Biochemist: Which surface does this nanobody cover on its target, a tRNA (uracil-5)-methyltransferase from Gammaproteobacteria?

The target sequence is: MMAPFSDLVPEVFRSPVSHYRMRAEFRIWHDGDDLYHIIFDQQTKSRIRVDSFPAASELINQLMTAMIAGVRNNPVLRHKLFQIDYLTTLSNQAVVSLLYHKKLDDEWRQEAEALRDALRAQNLNVHLIGRATKTKIELDQDYIDERLPVAGKEMIYRQVENSFTQPNAAMNIQMLEWALDVTKGSKGDLLELYCGNGNFSLALARNFDRVLATEIAKAVGCCCAIQHRS

The starting nanobody is: QVQLVESGGGLVQAGGSLRLSCAASGSTDDIIEMGWYRQAPGKQRELVAAIMVLGNTEYGDFVKGRFTISRGNAKNTVYLQMNSLSVEDTAVYYCAAFSLLEDGNLKLYWGQGTQVTVSS

A model of the two together, with the target as the first chain:
């Protein structure tokens, strides 16, 4: 799986079809007045324009379109922008990071707040982050909470921007491996709901949900993936 | 302009280790990412490891935890620590750098490559 999605996208070990990819990262290409997402092909090193990414969640695809529309003609927001990172939840929330090779200032913040508000007016529940060398500007927060009803209880799972490179990266890998075995076009990160809708998977997830109040739910997802192979 | 010079390649037995180095010179202030690619005879060039100026790293799928990319302190130098090498790792390893141009676009620079040969 040496796909062109390599460099800036979380490691993808299998061919999940859609909602499995609740995260995606794309480089930004400036072509005169035009502006769009790209990836670099690992084999040819050619730029590949990406206006939509079917493997990513529907919310990510909506955000890709809306972000470009909001940034392309904004001289402050597009200047030195080289990457946009998307993190979304099943509860239709998103953290979107804009990565720059410049210092971010109050003018940037004002324009970014205007963009955030315009996106929210389109019913895109987004939190924007600006990142530059050694700086991070959060307009609101750098996390989103996934809220899922499980056996009559609401489970809250916090996802933090840029957590791939930390202990959560290992959890994301386990969830990605689990989701690869259960490509049903179902919901995002909660293992129980993704584990193929089987009675066995529900029972295992139910047991770990009680322990998940202690952070073991992601281990249950790995177990479900293993049983699909067996 | 950015120039990249690789070093540290050579012959190693399977299971062994090598450490590759790449030094960037020239207009290095606008480099946002450096990394390593490899190309075996008859195959396409593929990502081995990359490190962004913001610290994020990425590895090719075949690495499976065996390789580690790191950045030198004050200079634009990156290292690739390669452990548990196998014959399938035999290739020319190229240093690469993405630099941000004035128009906001990235330009990719390559080194001349260093041969890594894993025997056994």
């Amino acid at each position: 799986m040496m796909a062109p999605f390599s460099d800036l996208v979380p490691e993808v070990f299998r061919s999940p079809v859609s909602h499995y990819r609740m995260r995606a990262e794309f480089r930004i290409w400036h072509d005169g007045d035009d502006l769009y997402h790209i990836i670099f092909d690992q084999q040819t090193k050619s730029r590949i324009r990406v206006d939509s990414f079917p493997a990513a969640s529907e919310l990510i695809n909506q955000l890709m379109t809306a972000m470009i529309a909001g940034v392309r003609n904004n001289p402050v927001l597009r200047h030195k922008l080289f990457q946009i990172d998307y993190l979304t939840t099943l509860s239709n929330q998103a953290v979107v990071s804009l990565l720059y090779h410049k210092k971010l200032d109050d003018e940037w913040r004002q324009e970014a707040e205007a963009l955030r508000d315009a996106l929210r007016a389109q019913n895109l529940n987004v939190h924007l982050i600006g990142r530059a060398t050694k700086t991070k500007i959060e307009l609101d927060q750098d996390y989103i909470d996934e809220r899922l009803p499980v056996a009559g209880k609401e489970m809250i799972y916090r996802q933090v921007e840029n957590s791939f490179t930390q202990p959560n990266a290992a959890m994301n890998i386990q969830m990605l491996e689990w989701a690869l075995d259960v490509t049903k076009g179902s919901k995002g990160d909660l293992l129980e709901l993704y584990c193929g809708n089987g009675n066995f998977s529900l029972a295992l997830a139910r047991n770990f949900d009680r322990v998940l109040a202690t952070e073991i739910a992601k281990a249950v997802g790995c177990c479900c993936a293993i049983q699909h192979r067996s | 302009q950015v120039q990249l010079v690789e070093s540290g390649g050579g012959l190693v037995q399977a299971g062994g280790s090598l450490r590759l180095s790449c030094a960037a010179s020239g207009s290095t202030d606008d480099i946002i990412e450096m990394g390593w690619y490899r190309q075996a005879p008859g195959k396409q060039r593929e990502l081995v490891a990359a490190i962004m100026v913001l610290g994020n790293t990425e590895y090719g799928d075949f690495v499976k935890g065996r390789f580690t990319i790191s950045r030198g302190n004050a200079k634009n130098t990156v290292y690739l620590q390669m452990n548990s090498l196998s014959v399938e790792d035999t290739a020319v390893y190229y240093c690469a750098a993405f630099s941000l141009l004035e128009d906001g676009n990235l330009k990719l620079y390559w080194g001349q490559g260093t041969q890594v040969t894993v025997s056994s």

Structural biologist: It covers several beta strands and their adjoining loops, where aromatic and aliphatic side chains lie among arginines, lysines and histidines. All structures and binding effects here are computed, with nothing measured experimentally. Numbering runs sequentially along each chain, not by an antibody scheme.

Biochemist: What does Gly104→Gln do in the binder's CDR3?

Structural biologist: Predicted affinity decreases. Gly104 only grazes target His30 and Leu81, and with glutamine the binder cannot be placed reliably. The loop may need glycine's small size or backbone freedom. The starting design remains the current lead.

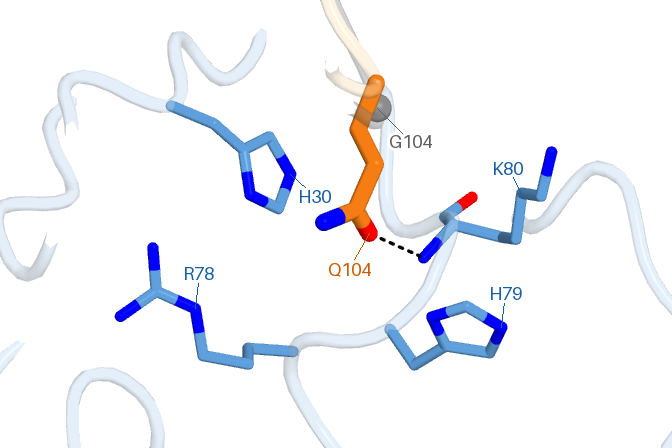
Gly104→Gln beside target His30, Arg78, His79 and Lys80, with the old side chain gray, the new one orange and target residues blue. These views use one predicted model apiece and draw its polar contacts as dashes; a bond that most other predictions lack is treated as absent in the text.

Biochemist: And next door, Asn105→Glu?

Structural biologist: That variant is inferior by the score. Asn105 rests against target Trp29 and His30 and hydrogen-bonds to the His30 backbone. Glutamate gives no dependable model of the complex, so I can only suspect its extra length or its charge.

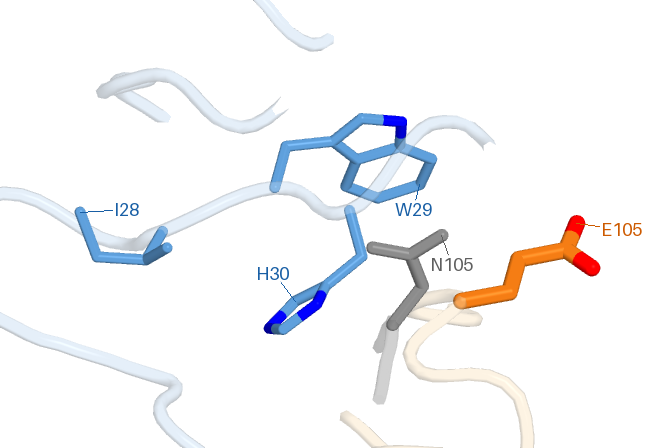
Asn105→Glu with target Ile28, Trp29 and His30.

Biochemist: How does the shorter acid fare, Asn105→Asp?

Structural biologist: Predicted affinity decreases again, and the binding geometry is uncertain. Aspartate is about the size of asparagine, so length alone cannot explain both trials. Both acids add charge and remove an amide that can donate a hydrogen bond to the target's His30 backbone, and either change may matter. Asn105 stays.

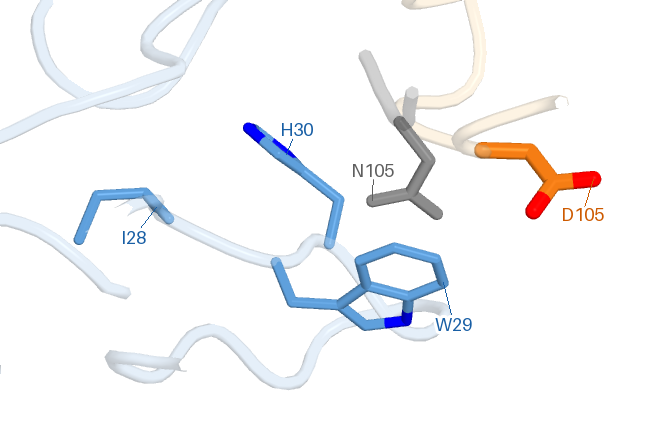
Asn105→Asp with target Ile28, Trp29 and His30.

Biochemist: What about Leu106→Gln, also in CDR3?

Structural biologist: It is superior by the score and becomes the current lead. Leucine lies against target Arg27 and Phe40, whereas glutamine hydrogen-bonds to Arg27. Binder Leu54 also gains contact with target Arg131. An amide is a reasonable partner for arginine, though the benefit could also come from how the binder settles.

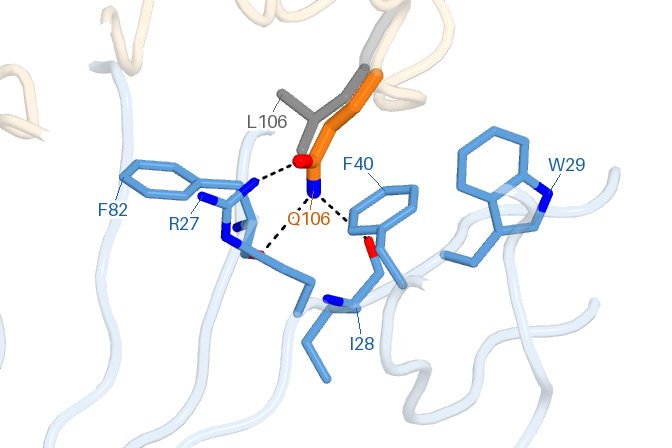
Leu106→Gln among target Arg27, Trp29, Phe40 and Phe82.

Biochemist: With Gln106 in place, what comes of Leu54→Tyr in CDR2?

Structural biologist: Predicted affinity is essentially unchanged. Leucine contacts target Leu99, Arg131 and Ala132. Tyrosine keeps those, reaches Phe82, and hydrogen-bonds to the target backbone at Tyr100 and Arg131. The cost of stripping water from polar groups may offset the added contacts. The current lead keeps Leu54.

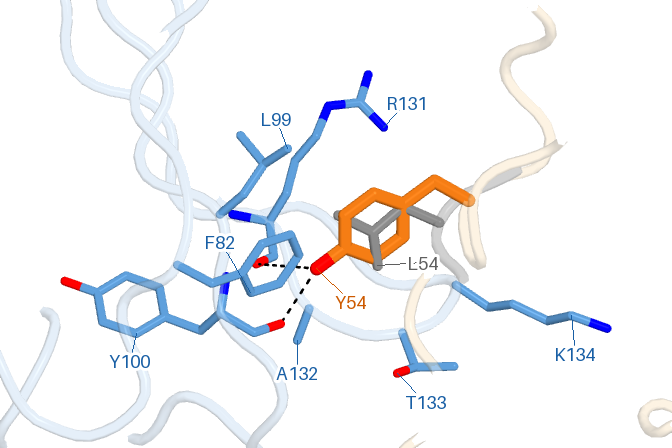
Leu54→Tyr near target Phe82, Leu99, Tyr100, Arg131 and Ala132.

Biochemist: And Met52→Leu in the same loop?

Structural biologist: Predicted affinity increases greatly, and the mutation joins Gln106 in the current lead. Both side chains touch target Phe82, but other contacts appear. Binder Leu47 forms a backbone-to-backbone hydrogen bond with target Gln42, binder Phe98 meets target Trp29, and binder Gln106 bonds to the target's His30 backbone. Leucine, shorter and less flexible than methionine, may seat the whole interface better.

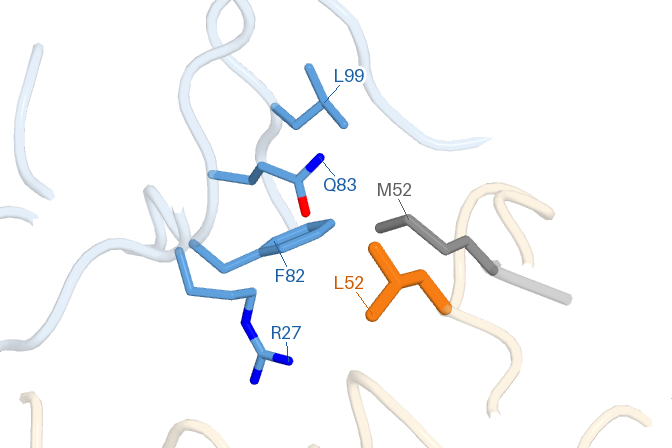
Met52→Leu facing target Arg27, Phe82, Gln83 and Leu99.

Biochemist: Staying in CDR2, what does Asn56→Ser do?

Structural biologist: The two designs are about level by the score. Asparagine only brushes target Gln83, Asp85, Leu99 and Asn162, and serine has no lasting contact. There seems to be little to lose, and Asn56 remains.

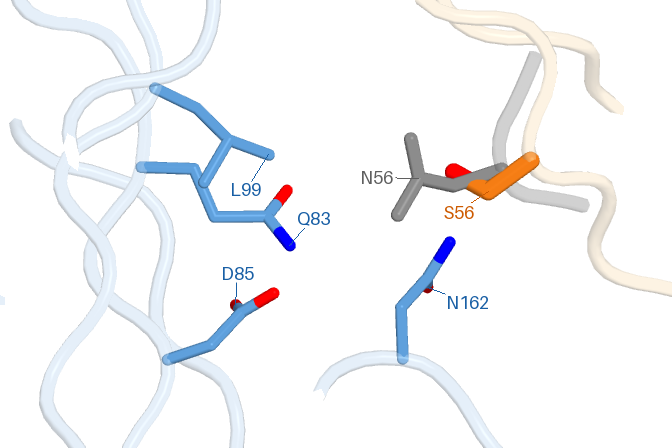
Asn56→Ser near target Gln83, Asp85, Leu99 and Asn162.

Biochemist: Back in CDR3, how does Leu100→Asn turn out?

Structural biologist: It is far inferior by the score and is set aside. Leu100 nestles against target His30 and Lys80, with its backbone hydrogen-bonded to Lys80. Asparagine touches target His101 instead. Binder Asp30 also loses its salt bridge to target Lys80, and binder Leu47 parts from target Gln42. New hydrogen bonds to target Gln43 and Asn162 apparently cannot make up for the lost nonpolar packing and these shifts.

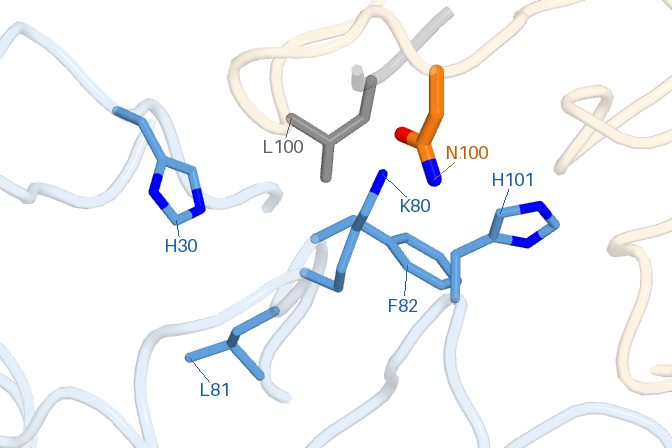
Leu100→Asn among target His30, Lys80, Phe82 and His101.

Biochemist: What happens when a CDR3 ring becomes an acid, Phe98→Asp?

Structural biologist: Predicted affinity hardly moves. Phenylalanine leans on target Trp29 and Phe40, while aspartate forms salt bridges with target Arg27 and Arg47. In the binder's framework, Glu46 replaces Tyr37 at target Lys45, Tyr37 meets target Phe40, and Leu47 loses its bond to target Gln42. This mixed patch appears to accept either aromatic packing or charge pairing. Phe98 is retained.

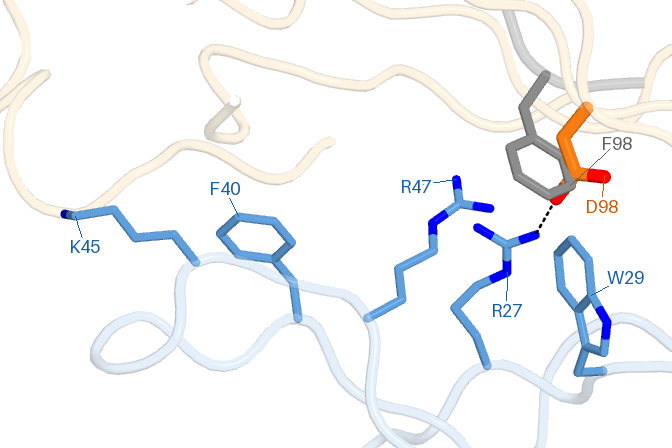
Phe98→Asp with target Arg27, Trp29, Phe40, Lys45 and Arg47.

Biochemist: And Leu108→Gly, toward the end of CDR3?

Structural biologist: It is roughly a tie by the score, so Leu108 stays. Leucine touches target Lys45, and glycine makes no persistent contact. Binder Tyr37 also leaves that lysine, but binder Gln44 and Glu46 engage it, and binder Glu33 pairs with target Arg47, which may compensate.

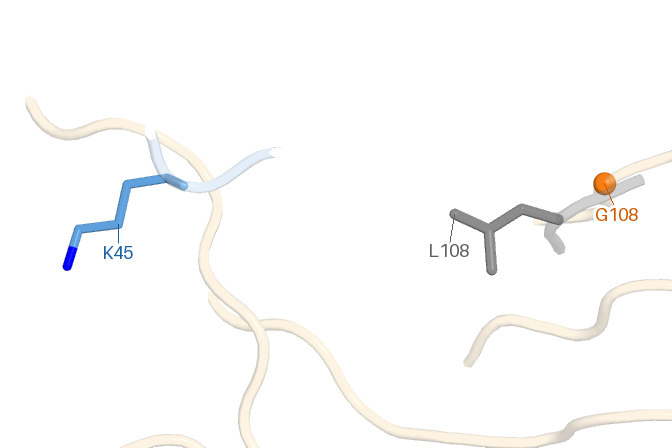
Leu108→Gly beside target Lys45.

Biochemist: What is the result of Leu100→His?

Structural biologist: Predicted affinity decreases sharply, leaving the current lead as it is. Like asparagine, histidine gives up target His30 and Lys80 for His101. The links from binder Asp30 to target Lys80 and from binder Leu47 to target Gln42 disappear again. A polar ring seems a poor substitute for leucine's hydrocarbon.

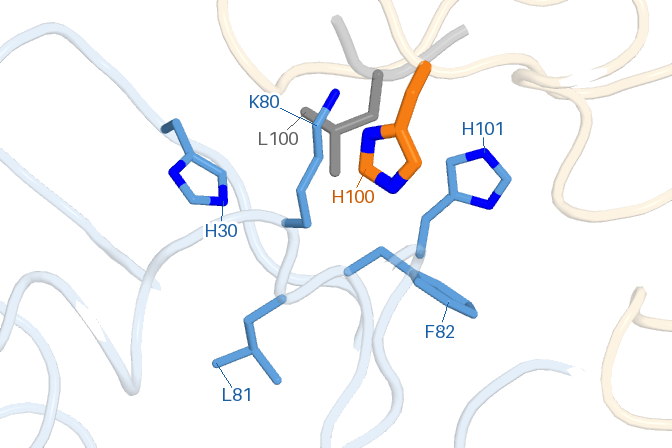
Leu100→His among target His30, Lys80, Phe82 and His101.

Biochemist: Turning to CDR1, how does Ile32→Tyr compare?

Structural biologist: Predicted affinity increases, so the current lead now carries Tyr32 with Leu52 and Gln106. Old and new side chains both contact target Phe82 and His101, but tyrosine may fit those rings more broadly. Binder Ile31 gains a backbone hydrogen bond to target His101, and binder Tyr37 switches from target Lys45 to Arg47, although binder Leu47 loses its bond to target Gln42.

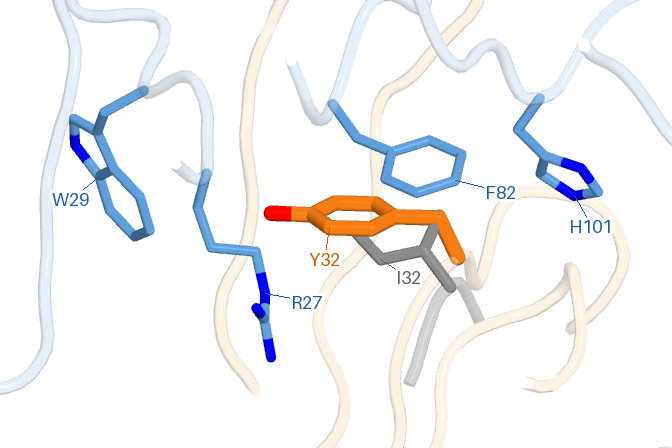
Ile32→Tyr near target Arg27, Trp29, Phe82 and His101.

Biochemist: And the same residue in CDR2, Leu52→Tyr?

Structural biologist: By the score, that is far inferior. Leu52 fits against target Arg27 and Phe82, while tyrosine yields no trustworthy placement of the binder. Together with the methionine result, this suggests a tight space suited to a compact side chain. Leucine is kept.

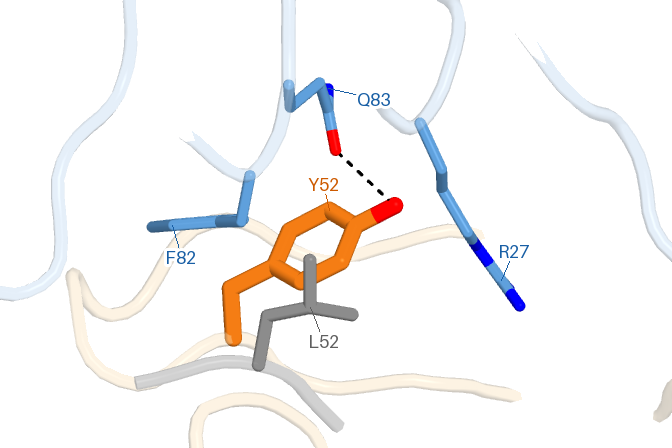
Leu52→Tyr facing target Arg27, Phe82 and Gln83.

Biochemist: What does the Leu100→Phe trial show?

Structural biologist: Predicted affinity holds about steady, and Leu100 stays. In the current lead, leucine contacts target His30, Lys80 and Phe82. Phenylalanine preserves that packing and adds His101, though without the backbone bond to Lys80. Nearby, binder Asn105 and Gln106 gain bonds to the target backbone, while binder Glu102 loses its bond to target His79. Since this ring is tolerated and histidine is not, hydrophobicity probably matters more than exact shape.

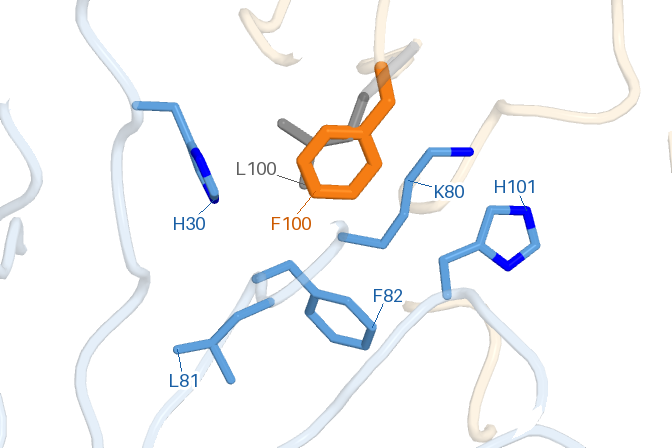
Leu100→Phe among target His30, Lys80, Phe82 and His101.

Biochemist: And a small side chain there, Leu100→Ser?

Structural biologist: Predicted affinity decreases steeply, so serine is dropped. It retains the backbone hydrogen bond to target Lys80 but loses the packing against His30, Lys80 and Phe82. Framework contacts with target Phe40, Lys45 and Arg47 go too. Set beside phenylalanine, this argues that nonpolar bulk counts for more than that bond.

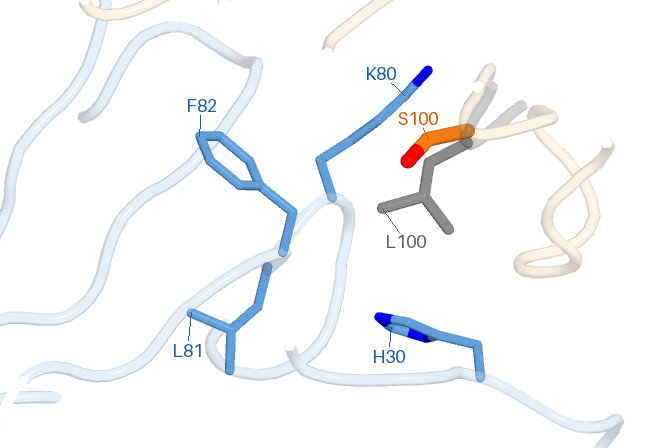
Leu100→Ser with target His30, Lys80, Leu81 and Phe82.

Biochemist: What follows from shortening a CDR3 acid, Glu102→Asp?

Structural biologist: Neither version is clearly superior by the score. Glutamate hydrogen-bonds to target His79 and forms a salt bridge with Lys80. Aspartate keeps just the salt bridge, so the hydrogen bond looks dispensable. Glu102 remains.

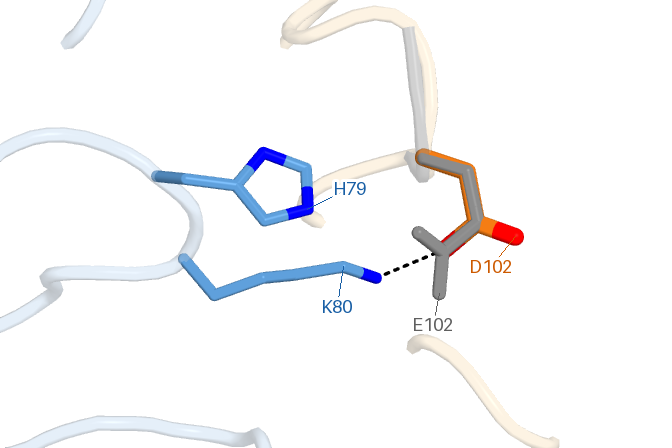
Glu102→Asp beside target His79 and Lys80.

Biochemist: How about Gln106→Ile?

Structural biologist: Predicted affinity is much the same, and glutamine stays. In the current lead, Gln106 lies against target Trp29 and bonds to the His30 backbone, while isoleucine packs against both residues. A side-chain hydrogen bond therefore seems optional here, and the contacts do not fully explain glutamine's earlier advantage over leucine.

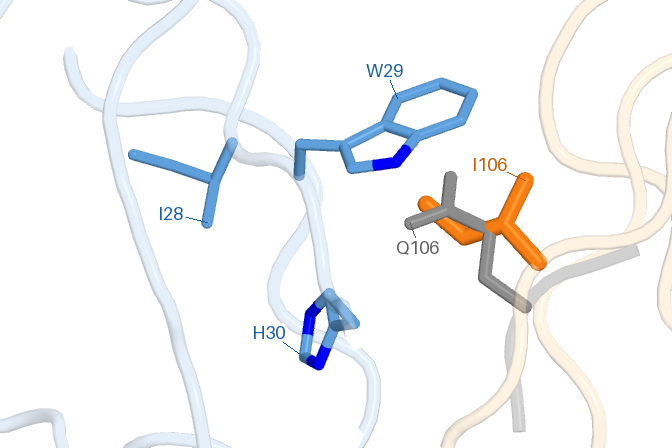
Gln106→Ile with target Ile28, Trp29 and His30.

Biochemist: Which design ranks best overall?

Structural biologist: Ile32→Tyr/Met52→Leu/Leu106→Gln, which is far superior to the start by the score and has a confidently predicted interface.

Its sequence is: QVQLVESGGGLVQAGGSLRLSCAASGSTDDIYEMGWYRQAPGKQRELVAAILVLGNTEYGDFVKGRFTISRGNAKNTVYLQMNSLSVEDTAVYYCAAFSLLEDGNQKLYWGQGTQVTVSS

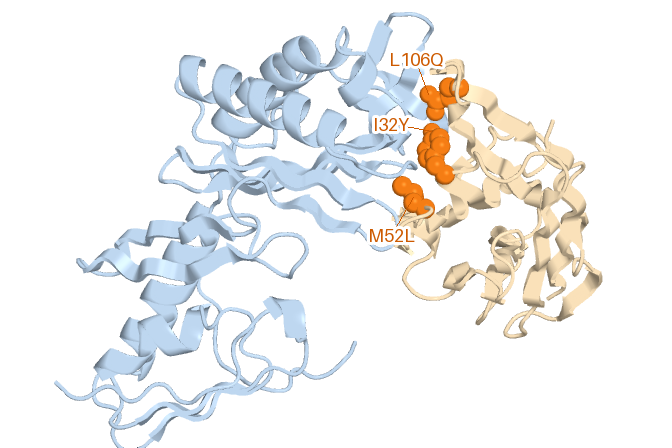
The whole final complex, with the target pale blue, the binder pale orange and the side chains of Ile32→Tyr/Met52→Leu/Leu106→Gln as orange spheres.

Biochemist: So what does this target want from a binder?

Structural biologist: The predictions favor close packing around target Phe82 from all three CDRs: tyrosine at binder position 32, a compact leucine at 52, and leucine or phenylalanine at 100. In CDR3 they also favor Gly104 and Asn105, with glutamine or isoleucine at 106 against target Trp29. Around this core, binder acids meet the target's positive charges, Asp30 and Glu102 pairing with Lys80, Glu33 and Glu58 with Arg27, and Glu46 with Lys45, though no trial isolates the worth of those charges.

Binder positions 54, 56, 98, 102 and 108 tolerate the mutations tried, and extra contacts alone do not ensure higher predicted affinity. The predictions argue against glutamine at 104 and acids at 105, and most strongly against a bulky tyrosine or a return to methionine at 52, and polar side chains at 100.